The target was hydrogenase transcriptional regulatory protein hupR1 from Planctomycetia.

Target sequence: MNKPDRPPILLIDDEPEILQSLKGLLRREFTLHTADSGQQALEILEREPVHVVMTDQRMPEMTGTQLMAKVKKKFPDAVRIIFTGYADIKAVVDAINTGGLYRYLTKPWDPDELVQVLHQAASEYVRVMEQRRLNQELHEFVCDSCRFADEMKSSGALPPAFETFASRGQAMRERLAPFLDS

Starting minibinder sequence: SQSEDVEDKLYFLYVLVKKGPDEEIKRDLAEIEEKFRNGADDDEVAELIRAFAKKFKRRERERREREAAQ

Here is the predicted structure of the unmutated complex.
Amino acid sequence: MNKPDRPPILLIDDEPEILQSLKGLLRREFTLHTADSGQQALEILEREPVHVVMTDQRMPEMTGTQLMAKVKKKFPDAVRIIFTGYADIKAVVDAINTGGLYRYLTKPWDPDELVQVLHQAASEYVRVMEQRRLNQELHEFVCDSCRFADEMKSSGALPPAFETFASRGQAMRERLAPFLDS
Amino acid sequence: SQSEDVEDKLYFLYVLVKKGPDEEIKRDLAEIEEKFRNGADDDEVAELIRAFAKKFKRRERERREREAAQ
Repeated sequence: MNKPDRPPILLIDDEPEILQSLKGLLRREFTLHTADSGQQALEILEREPVHVVMTDQRMPEMTGTQLMAKVKKKFPDAVRIIFTGYADIKAVVDAINTGGLYRYLTKPWDPDELVQVLHQAASEYVRVMEQRRLNQELHEFVCDSCRFADEMKSSGALPPAFETFASRGQAMRERLAPFLDS
Repeated sequence: SQSEDVEDKLYFLYVLVKKGPDEEIKRDLAEIEEKFRNGADDDEVAELIRAFAKKFKRRERERREREAAQ
């Protein structure tokens, strides 16, 4: 089983009553962290495993879209959701179009739909992490294969199919390297 | 428990509804809250909440569409 039983979610809103209502709704399904500002959210992300970050757009000092740009840069695996009223939709759509968000949600919400969306986001985190792990394993295999091919060339003449294998291994290693650089 | 789950959903909806302008939706939610306080069955209240959430979402969409048309 790859998804945690209670996926860790970070909820950000500067209104305490909103945070309290979200905690009441979500505590049975998720491990919850809460922040009342973008700055507090970034401090929590440094300390805690968080799979999904959900923020309100309108907050003093740092908007949700500004926070999510920082999260994308420092914590790129975290799934990013902005939850907003209709008046804020333009700024949020721009963030989605630049690949800065997984999704936005508009008020009002059906409570069951909100829980479902957060489970979907938690599953997206698992998919992203599995893809990263598989890419790392593939890269390691290709590197090992290239090393083995180099050793076999040193030991003597080889059939033509081996030359094709070795050439494809080198090409694949080069194609994979950018996906694994930090 | 089921009763705590229903109470949490009602509070969540209350927080959203009270900040908005829709007086019919406020009355609808207050009626469901009253039924819950008076001991209505948790499954009955959960069904009322589901119907309420759909109505709330629809009325907000319709209001937005009317405002955009002006």

All structures and effects on binding described here were predicted by computation, and none was measured.

## Candidate 1: R64Y

R64, in helix 3 of the binder, rested against target Y86 and was mutated to tyrosine. The modelled interface improved, and this candidate became the template, the design on which further mutations were made. Y64 retained the contact with Y86 and also reached target A87, suggesting that a ring covered this patch better than a flexible, charged chain. Elsewhere, binder K57 gained contact with target P108, while binder Y11 lost contact with target Q20.

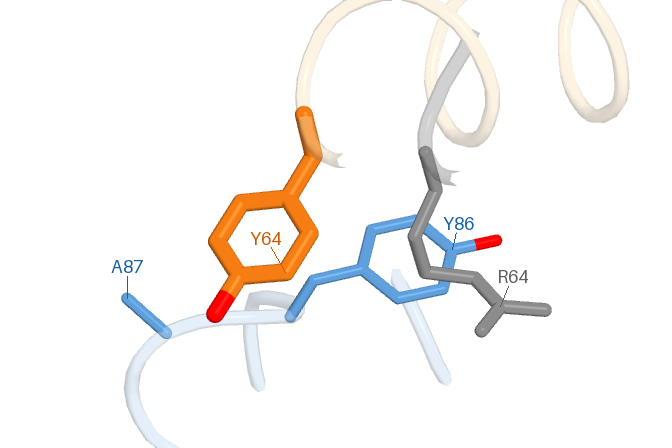
R64Y beside target Y86 and A87, with the old side chain in gray, the new one in orange and target residues in blue. Each close-up shows one of several predicted models, with close polar atoms joined by dashes; the text goes by what most predictions agree on, which may be fewer bonds.

## Candidate 2: F12P

Proline replaced binder F12, a helix 1 residue nestled among target S21, L22, L25, W109 and P111. Predicted affinity was far lower than for the template, and no reliable bound arrangement emerged. Proline probably both left this largely hydrophobic site unfilled and distorted the helix.

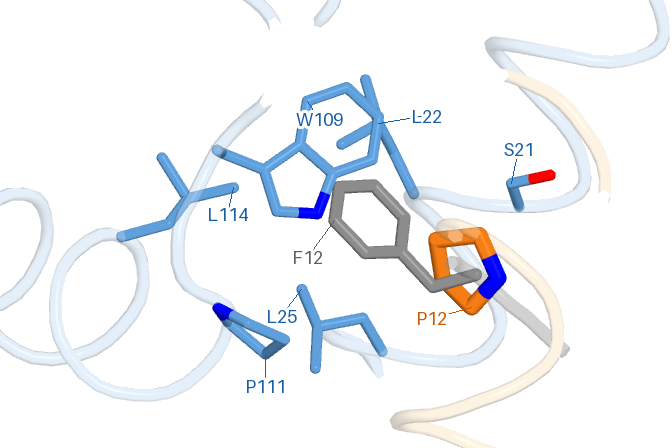
F12P with target S21, L22, L25, W109, P111 and L114.

## Candidate 3: K57L

In binder helix 3, K57 lay against target P108 and formed a salt bridge with E113. Its mutation to leucine was predicted to be severely damaging. The binder could not be placed with confidence, so its new contacts were unknown. Leucine may have lacked the reach and polar tip suited to this site.

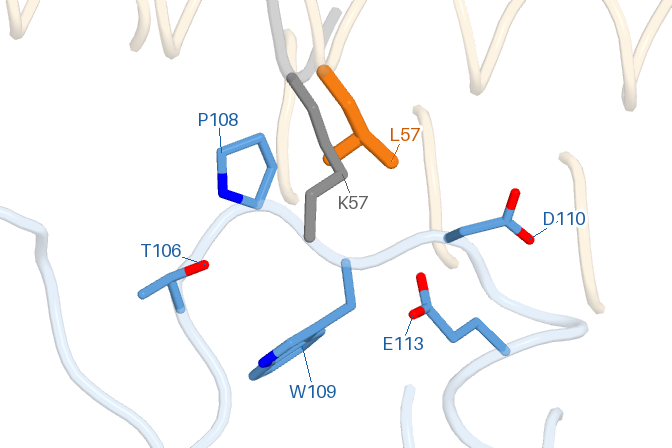
K57L with target T106, P108, W109, D110 and E113.

## Candidate 4: F12I

Binder F12, whose ring lay between target S21, L22 and L25 and the W109 and P111 pair, was changed to isoleucine. The candidate scored far below the template, and its position on the target was uncertain. Hydrophobicity alone appeared insufficient, perhaps because a shorter, branched side chain could not span the site.

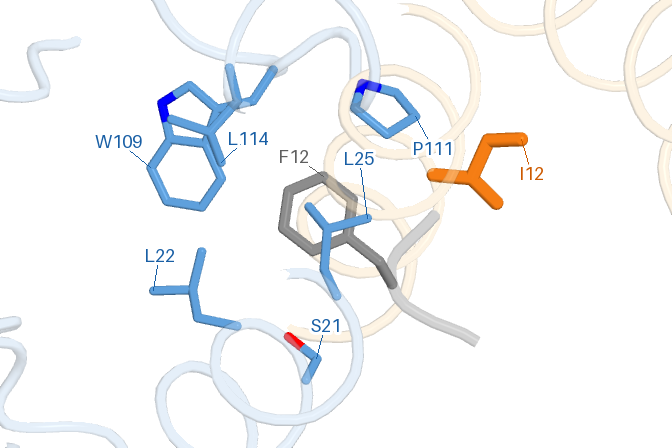
F12I superimposed on the template's pose, with target S21, L22, L25, W109, P111 and L114.

## Candidate 5: K57H

Histidine was substituted for binder K57, the partner of target P108 and E113. By the model, this candidate was less likely to bind. H57 lay against target Y86 and hydrogen-bonded to it and to the P108 backbone, while binder R50 gained a salt bridge with target D112. These additions apparently did not make up for lysine's length and charge, as the E113 salt bridge was gone.

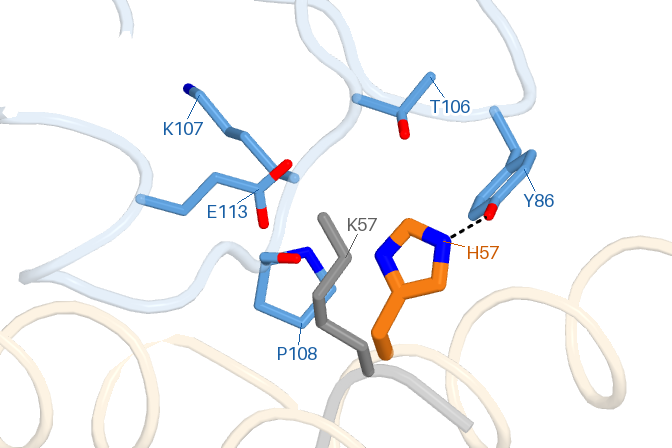
K57H with target Y86, T106, K107, P108 and E113.

## Candidate 6: F56A

Binder F56, which leaned on target P108 from helix 3, was shortened to alanine. The modelled interface deteriorated sharply. A56 made no lasting contact and the binder shifted, separating its D5 from target R28, its F12 from W109 and its K57 from P108. The ring therefore seemed to brace both binding helices in position.

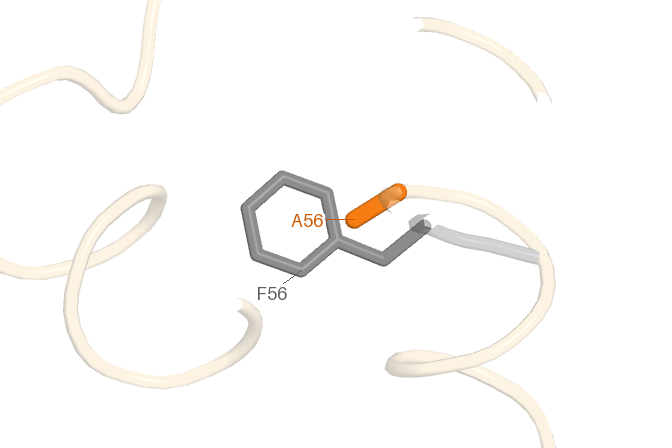
F56A, with the template binder superimposed on the candidate's pose.

## Candidate 7: Y64F

Mutation to phenylalanine removed the hydroxyl from binder Y64, which covered target Y86 and A87. The change was predicted to be tolerated, without benefit, and the template kept tyrosine. F64 touched the same residues, implying that the ring mattered more than the hydroxyl.

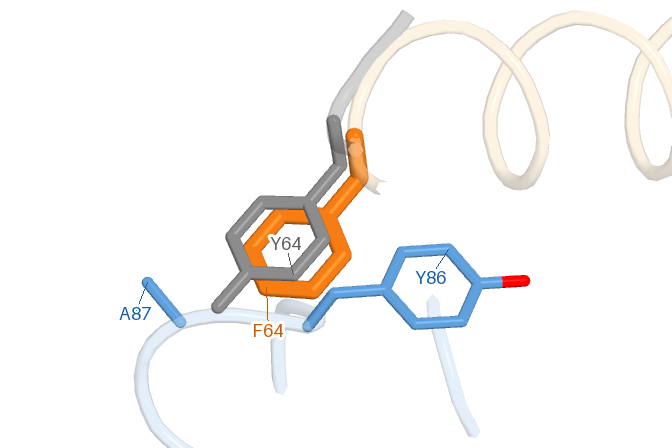
Y64F beside target Y86 and A87.

## Candidate 8: D8T

D8 in binder helix 1 sat against target G24 and formed salt bridges with R27 and R28. With threonine in its place, predicted affinity was much lower, and the model did not settle on a dependable complex. A neutral side chain presumably could not stand in for a carboxylate beside these adjacent arginines.

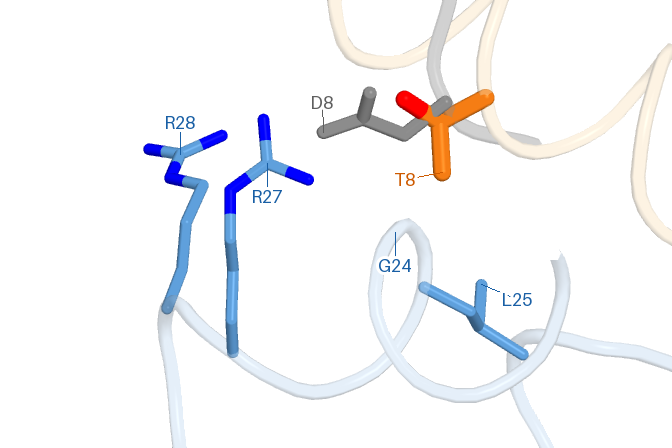
D8T with target G24, L25, R27 and R28.

## Candidate 9: K9N

Asparagine replaced binder K9, which extended from helix 1 across target P111 to pair with D112. The candidate was far less likely to bind, by the model, and yielded no trustworthy binding geometry. Being short and uncharged, asparagine probably reproduced neither the packing nor the salt bridge.

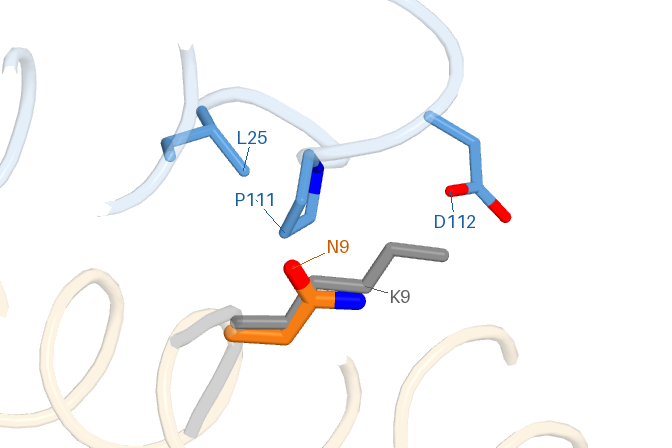
K9N with target L25, P111 and D112.

## Candidate 10: L16K

Binder L16, in contact with target W109 from helix 1, was mutated to lysine. This candidate scored below the template. K16 no longer lay against the tryptophan and came close to target K107, making repulsion between positive charges a plausible cause.

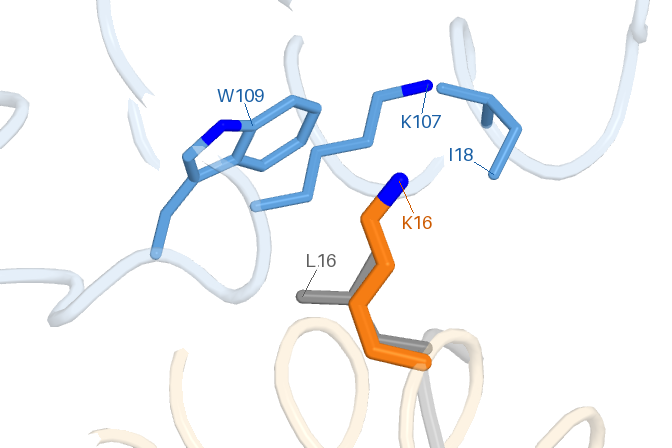
L16K with target I18, K107 and W109.

## Candidate 11: D5I

Near the start of binder helix 1, D5 formed a salt bridge with target R28. Its mutation to isoleucine was predicted to be advantageous and was carried into the template. I5 lay against R28, and hydrogen bonds appeared from binder Y11 to target E17 and from binder K57 to the side chain and backbone of target T106. Because binder E4 and D8 already offered R28 negative charge, nonpolar contact with the arginine may have been more useful than another acid.

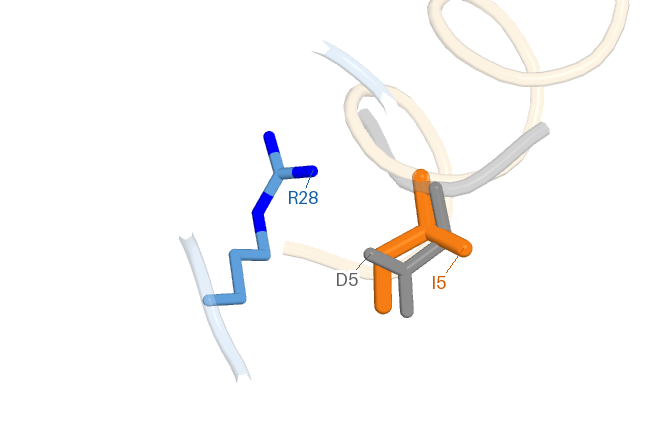
D5I beside target R28.

## Candidate 12: R50V

R50 in binder helix 3, which only grazed target D112, was changed to valine. Predicted affinity was lower. V50 remained just as marginal a contact, while binder Y11 lost its hydrogen bond to target E17 and touched Q20. The local contacts did not explain the result, although weaker attraction to the acidic target surface or valine's low helix propensity could have contributed.

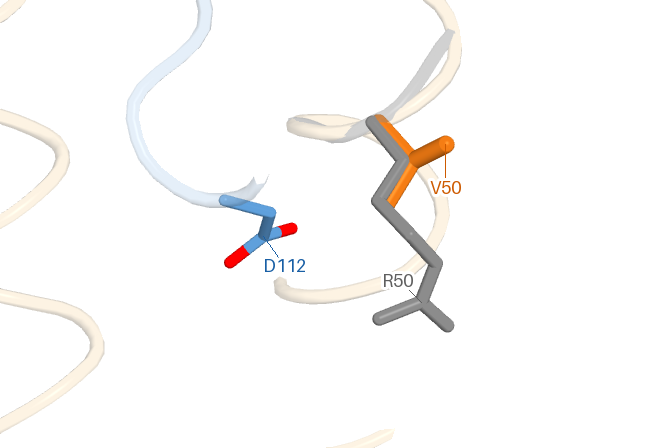
R50V near target D112.

## Candidate 13: Y11S

Serine replaced binder Y11, a helix 1 residue that hydrogen-bonded to target E17 and rested on S21. The candidate scored about level with the template and was not adopted. S11 had no persistent partner, and contacts of binder I5 with target R28 and binder V15 with target I18 also lapsed. The tyrosine's interactions thus appeared to contribute little overall.

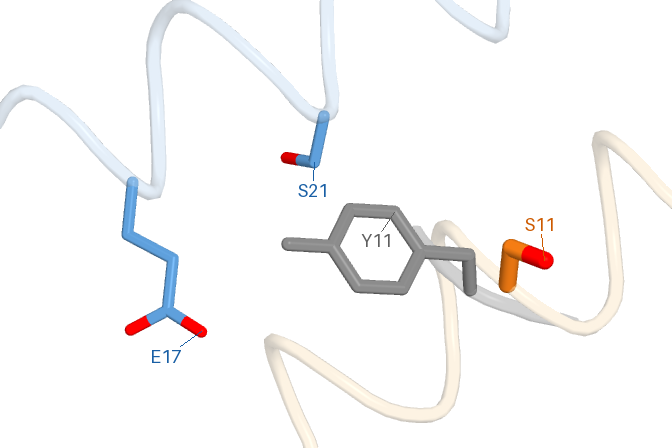
Y11S with target E17 and S21.

## Candidate 14: K35M

Binder K35, in helix 2, had no sustained contact with the target and was mutated to methionine. The mutation was predicted to be highly damaging, leaving the binder without a reliable placement. No interface contact accounted for this. An effect on the binder's own fold or charge balance was possible but unconfirmed.

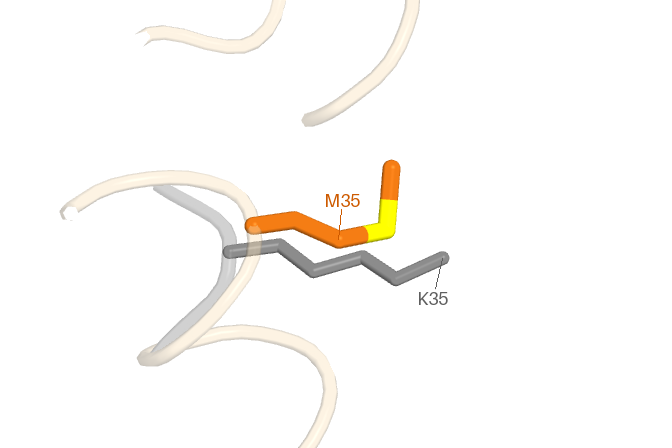
K35M superimposed on the template's pose.

## Candidate 15: L16M

Methionine took the place of binder L16 against target W109. Predicted affinity was essentially unchanged, so leucine stayed in the template. M16 touched both W109 and target P108, but binder K57 lost its own packing against P108. The gain and loss may have offset each other.

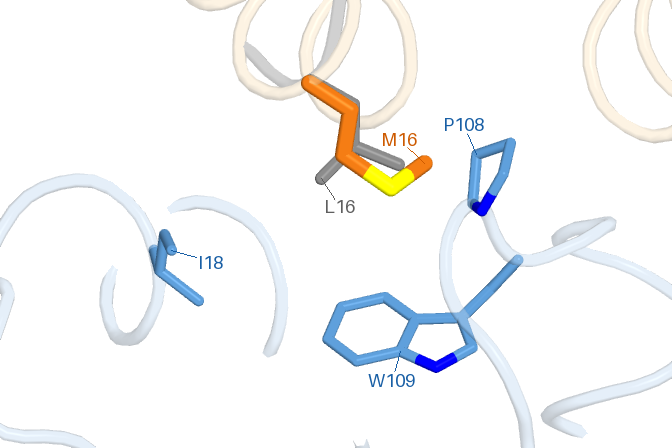
L16M with target I18, P108 and W109.

## Candidate 16: L16Q

Binder L16, still resting on target W109, was changed to glutamine. By the model, the candidate was more likely to bind, and it became the template. Q16 preserved the contact with W109 and added a hydrogen bond to its backbone. A neutral amide probably suited this loop because it could engage the main chain without bringing positive charge near target K107.

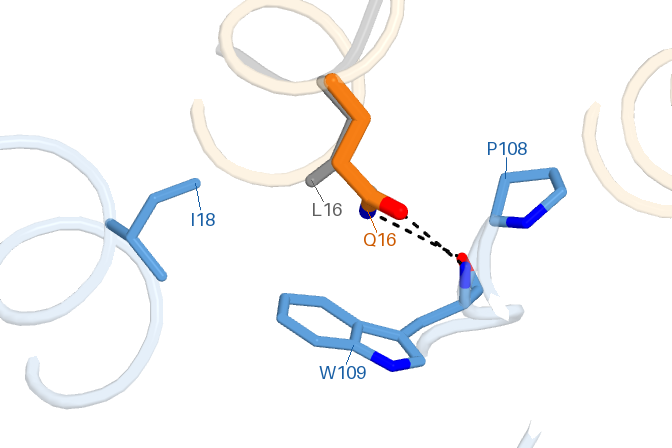
L16Q with target I18, P108 and W109.

## Candidate 17: I5K

Binder I5, which lay along target R28, was mutated to lysine. The modelled interface neither improved nor deteriorated, and isoleucine was retained. K5 also rested against R28 despite their like charges, suggesting that its hydrocarbon stem could supply the same kind of contact.

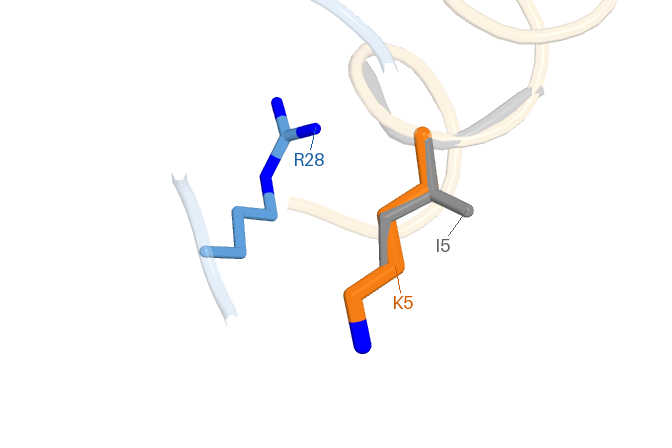
I5K beside target R28.

## Candidate 18: A46E

Glutamate replaced A46, a residue of binder helix 3 with no stable target partner. The mutation was predicted to be tolerated but offered no gain and was not kept. E46 came near the similarly charged target D112, perhaps at little cost because a peripheral side chain can remain solvated.

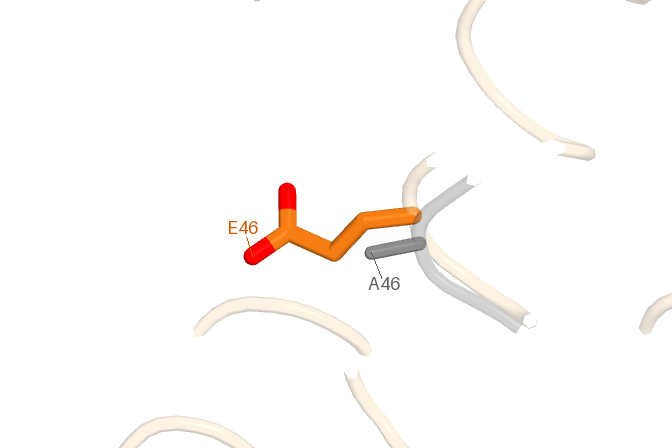
Close-up of A46E in the binder.

## Final design

The best design overall was candidate 16, which combined R64Y, D5I and L16Q. Its predicted affinity was far higher than that of the starting design, and its interface was modelled with confidence.

Final sequence: SQSEIVEDKLYFLYVQVKKGPDEEIKRDLAEIEEKFRNGADDDEVAELIRAFAKKFKRRERERYEREAAQ

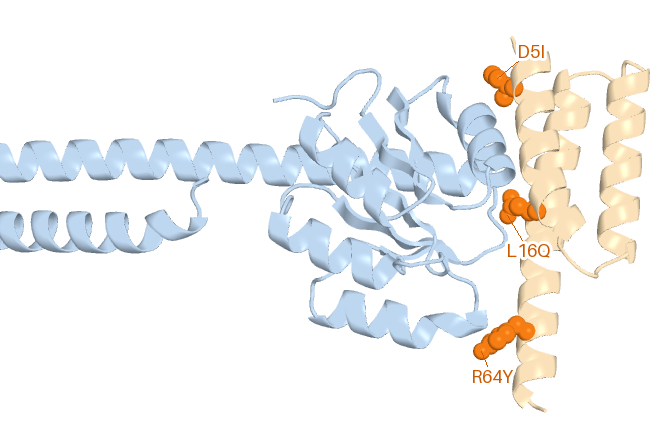
The whole final complex, with the target in pale blue, the binder in pale orange and side chains that differ from the start as orange spheres.

## What the predictions favored

On binder helix 1, the predictions favored a large aromatic residue flanked by complementary charges. F12 filled the site formed by target S21, L22, L25, W109, P111 and L114, while an acid at position 8 paired with target R27 and R28, and a long basic residue at position 9 reached target D112. At position 16, glutamine's backbone hydrogen bond to target W109 appeared preferable to hydrophobic contact alone. Position 5 was best served by a side chain able to lie along target R28, either isoleucine or lysine.

On binder helix 3, the model preferred phenylalanine at position 56 against target P108 and an aromatic ring at position 64 against target Y86. Lysine was favored at position 57, where it hydrogen-bonded to target T106 and the P108 backbone in the final design. Binder positions 11 and 46 accepted the substitutions tried.

The predictions argued against replacing the rings at binder positions 12 and 56 with smaller side chains, removing the charges at 8, 9 and 57, or placing a positive charge at 16. They also favored keeping binder K35 and R50, showing that a residue with little or no target contact was not necessarily free to change.